The target is a bacterial DUF5678 domain-containing protein: MKRENQEKIISLLLSGKHPKAKQFAGRHVAVVNKEVLPLKEGEDAVIQIDKLEKKYGKTPIIIFVPRQDISYILILCPK

The starting antibody Fv, with each chain numbered sequentially: VH: EVQLQQSGAELVRPGALVKLSCKASGFTSKYYYIHWVKQRPEQGLEWIGWISRGGIQMIYDPRFRGKASITADTSSNTAYLQLSSLTSEDAAVYYCATSSPSPSFTLDYWGQGTTLTVSA VL: DIQMTQSPSSLFASLGGKVTITCKASQDIDKYLAWFQHKPGKGPRLLIHYASTLHPGIPSRFSGSGSGRDYSFSISNLEPEDIATYYCLQNYPPFTFGGGTKLEIK

Predicted starting complex, target first:
Amino acid sequence: MKRENQEKIISLLLSGKHPKAKQFAGRHVAVVNKEVLPLKEGEDAVIQIDKLEKKYGKTPIIIFVPRQDISYILILCPK
Amino acid sequence: EVQLQQSGAELVRPGALVKLSCKASGFTSKYYYIHWVKQRPEQGLEWIGWISRGGIQMIYDPRFRGKASITADTSSNTAYLQLSSLTSEDAAVYYCATSSPSPSFTLDYWGQGTTLTVSA
Amino acid sequence: DIQMTQSPSSLFASLGGKVTITCKASQDIDKYLAWFQHKPGKGPRLLIHYASTLHPGIPSRFSGSGSGRDYSFSISNLEPEDIATYYCLQNYPPFTFGGGTKLEIK
């Protein structure tokens, strides 16, 4: 079994090892294929996600990128 | 009409394990988290953790390490809270709640609560 | 983690009066703060989100303000149905509630 590029990017973001993990720390992001985009606020976020879904033909994964200064117990569910 | 229906009250023995459920219905959005919140009398509300829709990400408050496990079944829109090694400190009302991008990822819908009693 | 200090823990007020409740965060939470009403036998009810935005269906006599670490919540023209416990919540994970404020009305 082989991990998808999307799952690899998510794992790197959640572990803090992604090059943009510090930039996105404490934010919700949408991940689809290789794109990682910070979510907009409120209704604009809903519009943003709908546009991404139409563009890529699949539902983006929404995750919270951990803050570097806070301890978390984080679990990425294996697929 | 978003609704969160929680499982019924539980009476369990110390050292046991319990699994509480929360079924979500009426959502039109695919983008929500299900949270679990503990309430003891005199202690107020304590956030336990969340699970994203689809079960991709779970985050827990460190105080519940080794105590709580949150899972979900996306086909039935049901989230679960499993509590292990129960003690009198776990006796509480447990709420599930949801958050989504609108409004601002706060807890907008809540279940009715499940009372957990731990008896000798 | 971010600690929330909510004051007061309880208060008495008169019908038609006004009360103010405060929450102080241990660090800047950038207005990611909500206020909830909790009555026995029910789940909490969202009143205000993003420090000052009134949730749909909530009467305008509820209000919130603040920024940074310091936040306030007020109820004016108090009604009997306002008897409840009120909580603030900061919503940067891990989420943290204030200790609650029990409101009694004479």

All structures here are computational predictions, and each outcome comes from scoring the modelled interface rather than from a measurement.

What do heavy K30H, Q57M and M58V do together? Heavy Lys30 forms a salt bridge with target Glu53. Heavy Gln57 rests against target Ile63 and Phe64, hydrogen-bonding to the latter's backbone, while heavy Met58 lies against target Ile75 and pairs backbones with it.

Prediction: The combination is neutral, so the starting design stays. The salt bridge goes, and heavy Met57 trades its hydrogen bond for contact with target Leu14 and Leu74. Heavy Val58 keeps only the backbone pairing. New nonpolar contacts may offset the lost polar ones.

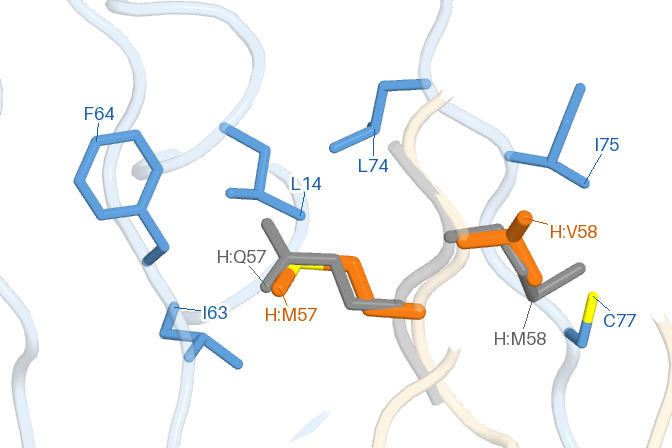
Heavy Q57M and M58V, with old side chains in gray, new ones in orange, and target residues including Leu14, Phe64 and Ile75 in blue. Each close-up shows one of several predicted models, with close polar atoms joined by dashes; some don't hold up in repeat predictions, and the text doesn't count them.

What happens with heavy S104D, which replaces a serine that has no lasting contact with the target?

Prediction: Computed affinity holds steady, and the replacement is set aside. The aspartate finds no partner either, which probably explains why its charge matters so little.

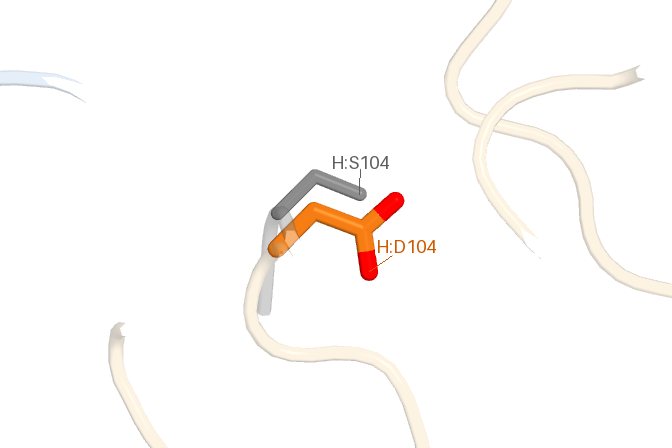
Heavy S104D, with no target residue near enough to draw.

How about heavy S102L with light Y92N and P94F? Heavy Ser102, in CDR-H3, sits against target Gly42 and hydrogen-bonds to target Glu43. In CDR-L3, light Tyr92 grazes target Gly26, and light Pro94 meets target Ile70 and Tyr72.

Prediction: This variant is predicted to bind worse than the start. Heavy Leu102 reaches target Ala45 but loses the hydrogen bond, light Asn92 brushes target Arg67, and light Phe94 adds target Phe64. The larger side chains may fit poorly despite touching more, though no single replacement can be blamed.

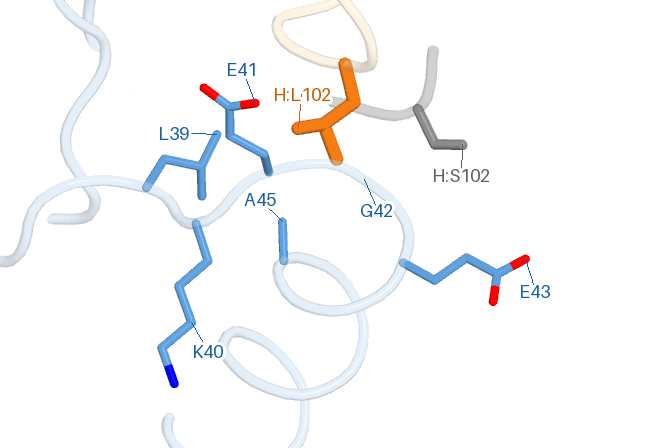
Heavy S102L beside target Gly42, Glu43 and Ala45.

What does heavy Y33W do in CDR-H1, where the tyrosine leans on target His28?

Prediction: It is neutral by the score, and tyrosine stays. The larger ring keeps target His28 and reaches target Ile62, while heavy Ser102 loses its hydrogen bond to target Glu43. The gain and loss may roughly cancel.

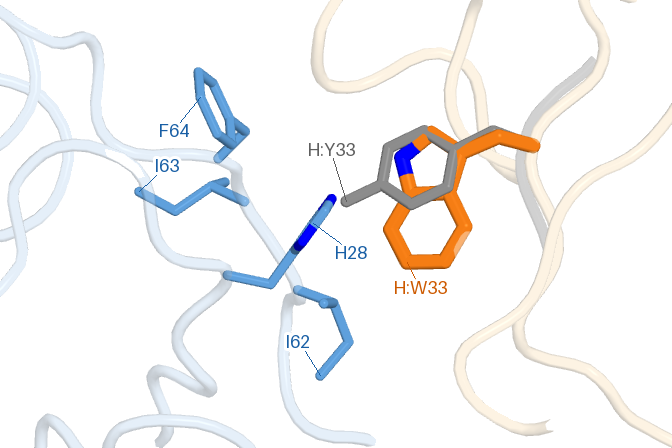
Heavy Y33W with target His28, Ile62, Ile63 and Phe64.

Does heavy P101L change anything? This CDR-H3 proline only skims target Gly42, Ala45 and Ile49.

Prediction: Modelled affinity is about the same, so proline remains. Leucine makes similarly glancing contact, with target Leu39, Gly42, Ile49 and Ile62, and apparently buries too little of its hydrophobic surface to help.

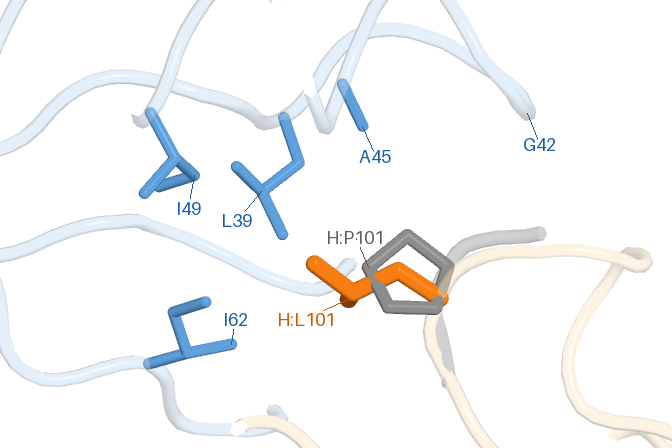
Heavy P101L among target Leu39, Gly42, Ala45, Ile49 and Ile62.

What comes of combining heavy I59L and P101R with light Y32N? Heavy Ile59 touches target Phe64, Tyr72 and Leu74, heavy Pro101 lies loosely by target Gly42, Ala45 and Ile49, and light Tyr32 both contacts and hydrogen-bonds to target Glu41.

Prediction: The variant is level with the start and is not kept. Heavy Leu59 lets go of target Phe64, heavy Arg101 just reaches target Gly42, and light Asn32 has no stable partner. Contacts gained elsewhere, such as heavy Pro103 against target His28, may compensate.

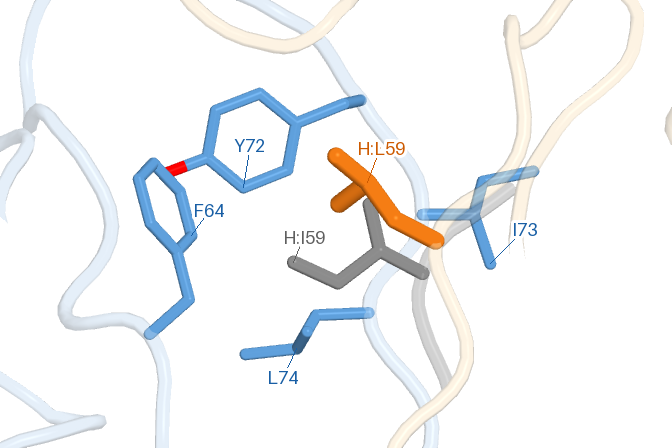
Heavy I59L near target Phe64, Tyr72, Ile73 and Leu74.

How do heavy Y31N, S52T and S102A fare? Heavy Tyr31 lies on target Ile49 and hydrogen-bonds to target Glu53. Heavy Ser52 has no regular contact, and heavy Ser102 touches target Gly42 while bonding to target Glu43.

Prediction: Computed affinity rises, and this becomes the best design so far. Both hydrogen bonds disappear, but heavy Asn31 and Tyr33 now settle against target Ile62. Heavy Thr52 grazes that same residue, and heavy Ala102 sits lightly by target Gly42, Glu43 and Val46. Smaller side chains at heavy 31 and 102 may let the loops seat more closely, although the credit cannot be divided among the three replacements.

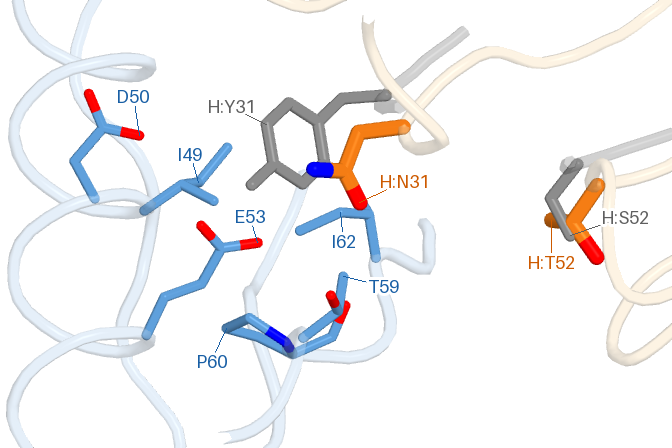
Heavy Y31N and S52T with target Ile49, Glu53 and Ile62.

What does heavy Y33W do in this new setting? Heavy Tyr33 now hydrogen-bonds to target His28 as well as lying against it and target Ile62.

Prediction: Here the replacement is deleterious, and it is dropped. Tryptophan touches both residues but lacks the hydrogen bond, and heavy Phe105 loses target Ile62. The tyrosine hydroxyl seems to have acquired a job, which would explain why a previously neutral replacement now carries a cost.

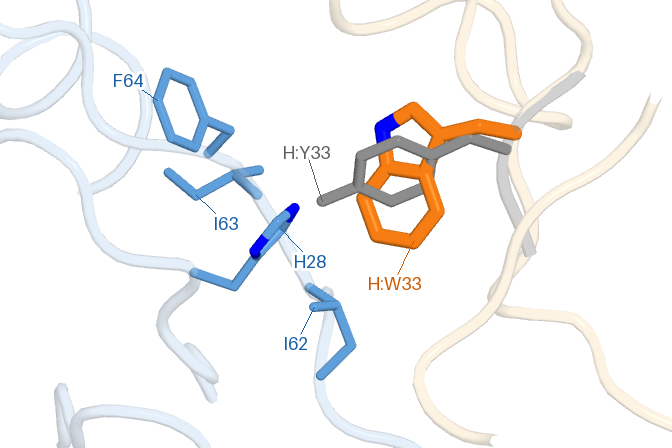
Heavy Y33W next to target His28, Ile62, Ile63 and Phe64.

And heavy S104D, now that the serine brushes target Glu41 and Gly42?

Prediction: It is again neutral, and serine stays. Aspartate holds no target contact, and light Tyr32 stops resting on target Glu41. Heavy position 104 appears too peripheral for the added charge to count.

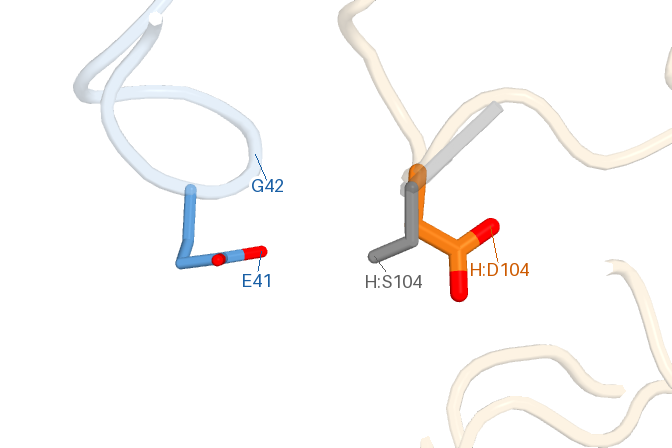
Heavy S104D near target Glu41 and Gly42.

What is the effect of heavy M58T in CDR-H2? The methionine lies against target Ile75, and their backbones share a hydrogen bond.

Prediction: The variant is expected to bind about as well as the best design so far, which stands. Threonine gives up the packing but keeps the hydrogen bond, as valine did. A bond between backbones can tolerate different side chains, a likely reason for the indifference.

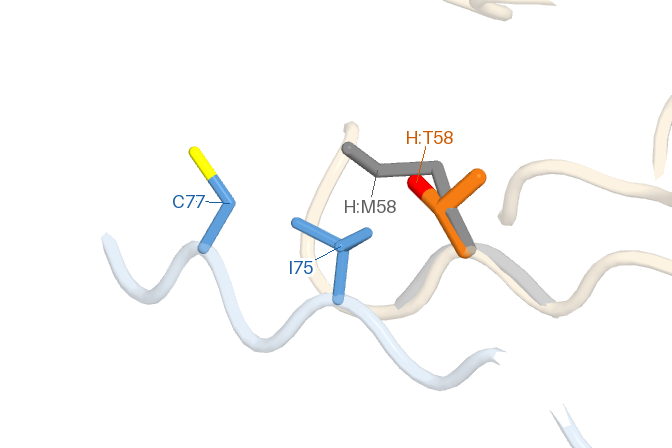
Heavy M58T alongside target Ile75 and Cys77.

Does light H55F matter? This CDR-L2 histidine has no persistent contact with the target.

Prediction: Modelled affinity barely moves, and histidine is retained. Phenylalanine also stays out of the interface, so its more hydrophobic ring presumably has no target surface to cover.

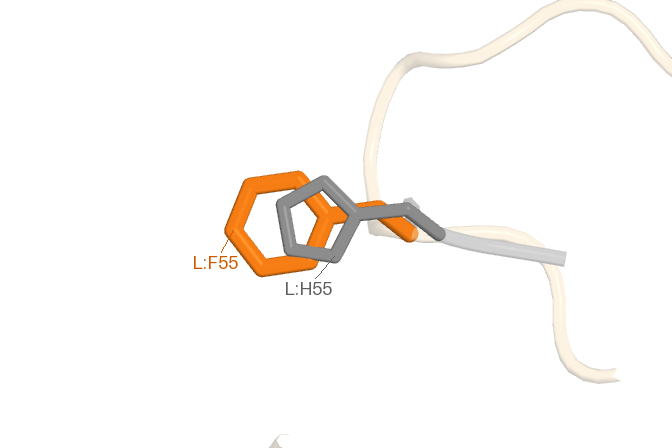
Light H55F, with no target residue within drawing range.

What about heavy A102Y, where the alanine lightly touches target Gly42, Glu43 and Val46?

Prediction: Computed affinity falls, so alanine stays. Tyrosine spreads across target Leu39, Ala45, Val46 and Ile49, but its neighbours change partners. Despite some gains, heavy Tyr33 loses target Ile62, heavy Pro101 loses target Ile49, and heavy Phe105 loses target Leu39. This lone replacement suggests that bulk at heavy 102 disturbs surrounding contacts worth more than those it adds.

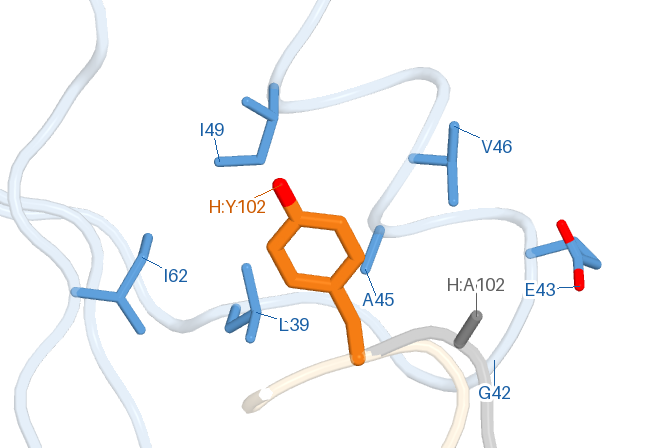
Heavy A102Y among target Leu39, Gly42, Ala45, Val46 and Ile49.

How does the design respond to heavy Y33W, P101D and F105D? Heavy Tyr33 bonds to target His28 and touches target Ile62, heavy Pro101 rests on target Ile49, and heavy Phe105 nestles against target His28, Leu39 and Ile62.

Prediction: The variant is far inferior by the score and is discarded. No reliable arrangement of the complex emerges, so its contacts cannot be read. Placing two carboxylates against a largely hydrophobic patch is a plausible cause, since charged groups resist shedding water, but heavy Y33W was also unfavorable alone in this design.

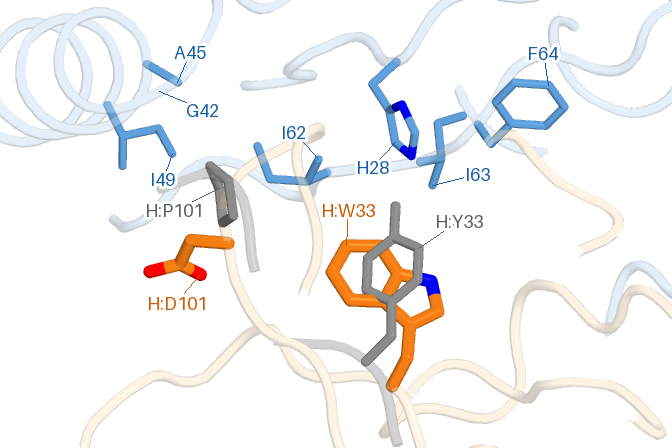
Heavy Y33W and P101D with target His28, Ile49 and Ile62.

What follows from light Y92K, at a tyrosine that only grazes target Gly26?

Prediction: The variant is predicted to bind better and becomes the best design so far. Light Lys92 sits near target Arg67, and like charges should repel, so its own contact does not explain the result. The benefit may be indirect: the backbone of neighbouring light Pro93 gains a hydrogen bond to target Arg67, and heavy Ile56 comes to rest on target Ile61.

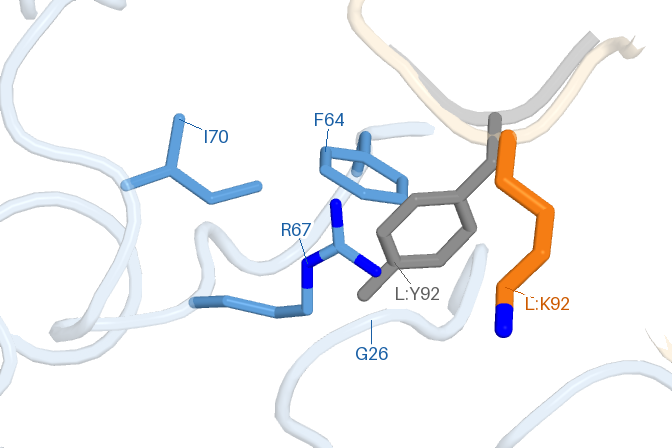
Light Y92K with target Gly26, Phe64, Arg67 and Ile70.

Where do heavy T52L, A102I and S104P lead? Heavy Thr52 skims target Ile62, heavy Ala102 now sits against target Gly42, and heavy Ser104 lies at the edge of target Glu41 and Gly42.

Prediction: Modelled affinity falls sharply, and none of the three is kept. Heavy Leu52 remains marginal, heavy Ile102 adds target Ala45, and heavy Pro104 meets target Glu41. Meanwhile, heavy Tyr33 and Phe105 both lose target Ile62, and the phenylalanine also loses target Leu39. The resemblance to heavy A102Y points to crowding, though the other replacements may contribute.

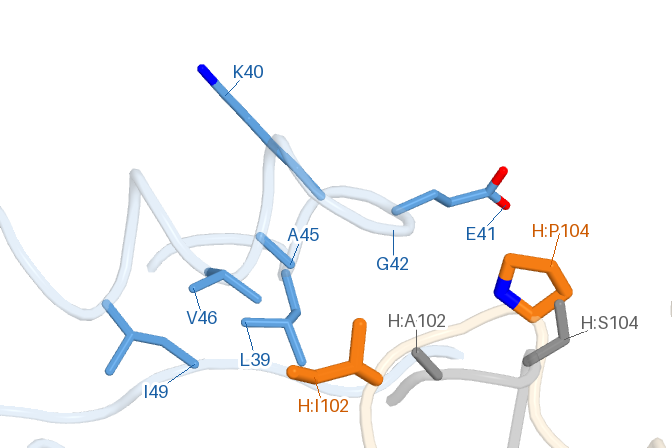
Heavy A102I and S104P near target Leu39, Glu41, Gly42 and Ala45, with the old binder overlaid on the new pose.

What if heavy N31H, I59M and A102V come together? Heavy Asn31 contacts target Ile49 and Ile62, heavy Ile59 touches target Phe64, and heavy Ala102 meets target Gly42.

Prediction: This combination is strongly deleterious and is left behind. Each new side chain touches more: heavy His31 adds target Thr59, heavy Met59 adds target Tyr72 and Leu74, and heavy Val102 adds target Val46. Yet heavy Phe105 parts from target Ile62, and light Tyr32 no longer lies against target Glu41. Extra size at heavy 102 is again a suspect, though it is not isolated here.

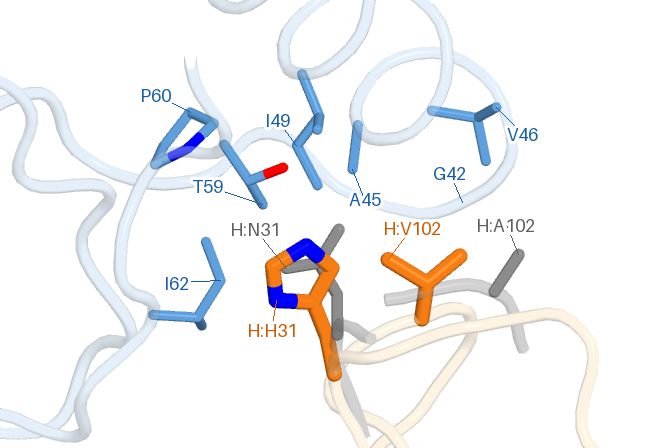
Heavy N31H and A102V with target Gly42, Val46, Ile49, Thr59 and Ile62.

How does heavy M58T behave in the best design so far, where the methionine only brushes target Leu74 and Ile75?

Prediction: The two designs are comparable by the score, so methionine stays. Heavy Thr58 pairs backbones with target Ile75, while light Pro93 loses its bond to target Arg67, possibly an even trade.

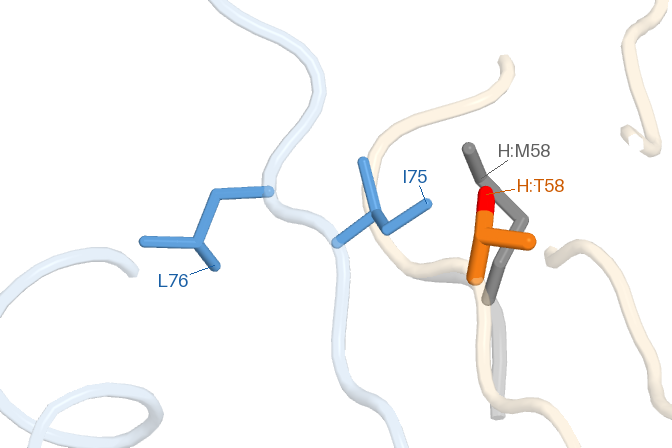
Heavy M58T beside target Ile75 and Leu76.

What does light P93G do? The proline ring lies against target Phe64, and the residue's backbone hydrogen-bonds to target Arg67.

Prediction: The variant is predicted to bind much worse, and proline is retained. Glycine scarcely reaches target Phe64, and the hydrogen bond is gone. Light Lys92 is no longer close to target Arg67, but that brings no rescue. Proline probably supplies both a nonpolar surface and the stiffness that positions CDR-L3, and glycine offers neither.

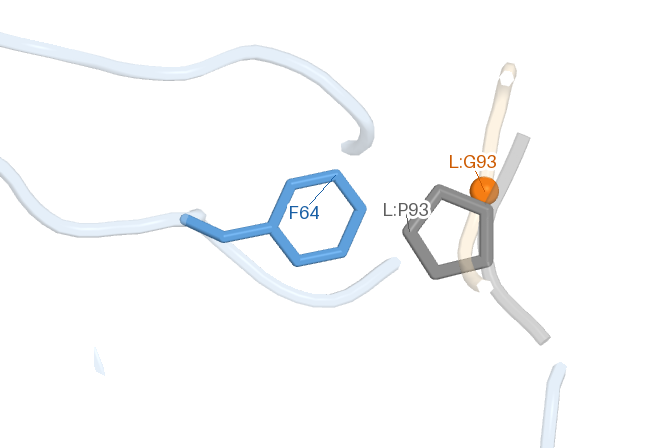
Light P93G next to target Phe64.

The best design overall carries heavy Y31N, S52T and S102A with light Y92K. It is predicted to bind far better than the start, with moderate confidence in the modelled interface.

Its sequence is: VH: EVQLQQSGAELVRPGALVKLSCKASGFTSKNYYIHWVKQRPEQGLEWIGWITRGGIQMIYDPRFRGKASITADTSSNTAYLQLSSLTSEDAAVYYCATSSPAPSFTLDYWGQGTTLTVSA VL: DIQMTQSPSSLFASLGGKVTITCKASQDIDKYLAWFQHKPGKGPRLLIHYASTLHPGIPSRFSGSGSGRDYSFSISNLEPEDIATYYCLQNKPPFTFGGGTKLEIK

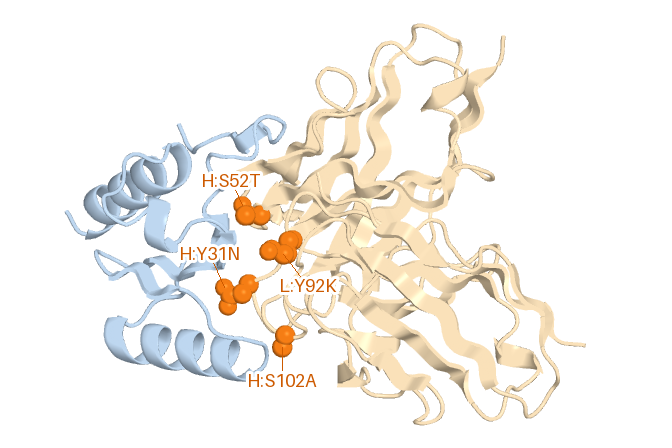
The whole final complex, with the target in pale blue, the binder in pale orange and side chains that differ from the start as orange spheres.

The predictions favor a binder that covers the target's His28, Leu39, Ile62 and Phe64 with aromatic and nonpolar side chains. Heavy Tyr33 and Phe105 are central, with tyrosine preferred to tryptophan once it can hydrogen-bond to target His28. Heavy Trp50, Gln57 and Ile59 surround target Phe64 along with light Pro93, whose rigid ring has the strongest support from a single replacement. Further out, heavy Ile56 meets target Ile61, light Pro94 meets target Tyr72, and light Tyr32 bonds to target Glu41.

Near the target helix bearing Val46 and Ile49, the predictions favor compact residues: alanine at heavy 102 and, less certainly, asparagine at heavy 31. Lysine is preferred to tyrosine at light 92, perhaps indirectly, while the single replacements at heavy 58, heavy 104 and light 55 make little difference. The things to avoid are larger side chains at heavy 102, glycine at light 93 and, probably, acidic residues at heavy 101 and 105 together. Added contact appears to be a poor bargain whenever it pulls heavy Phe105 away from target Ile62.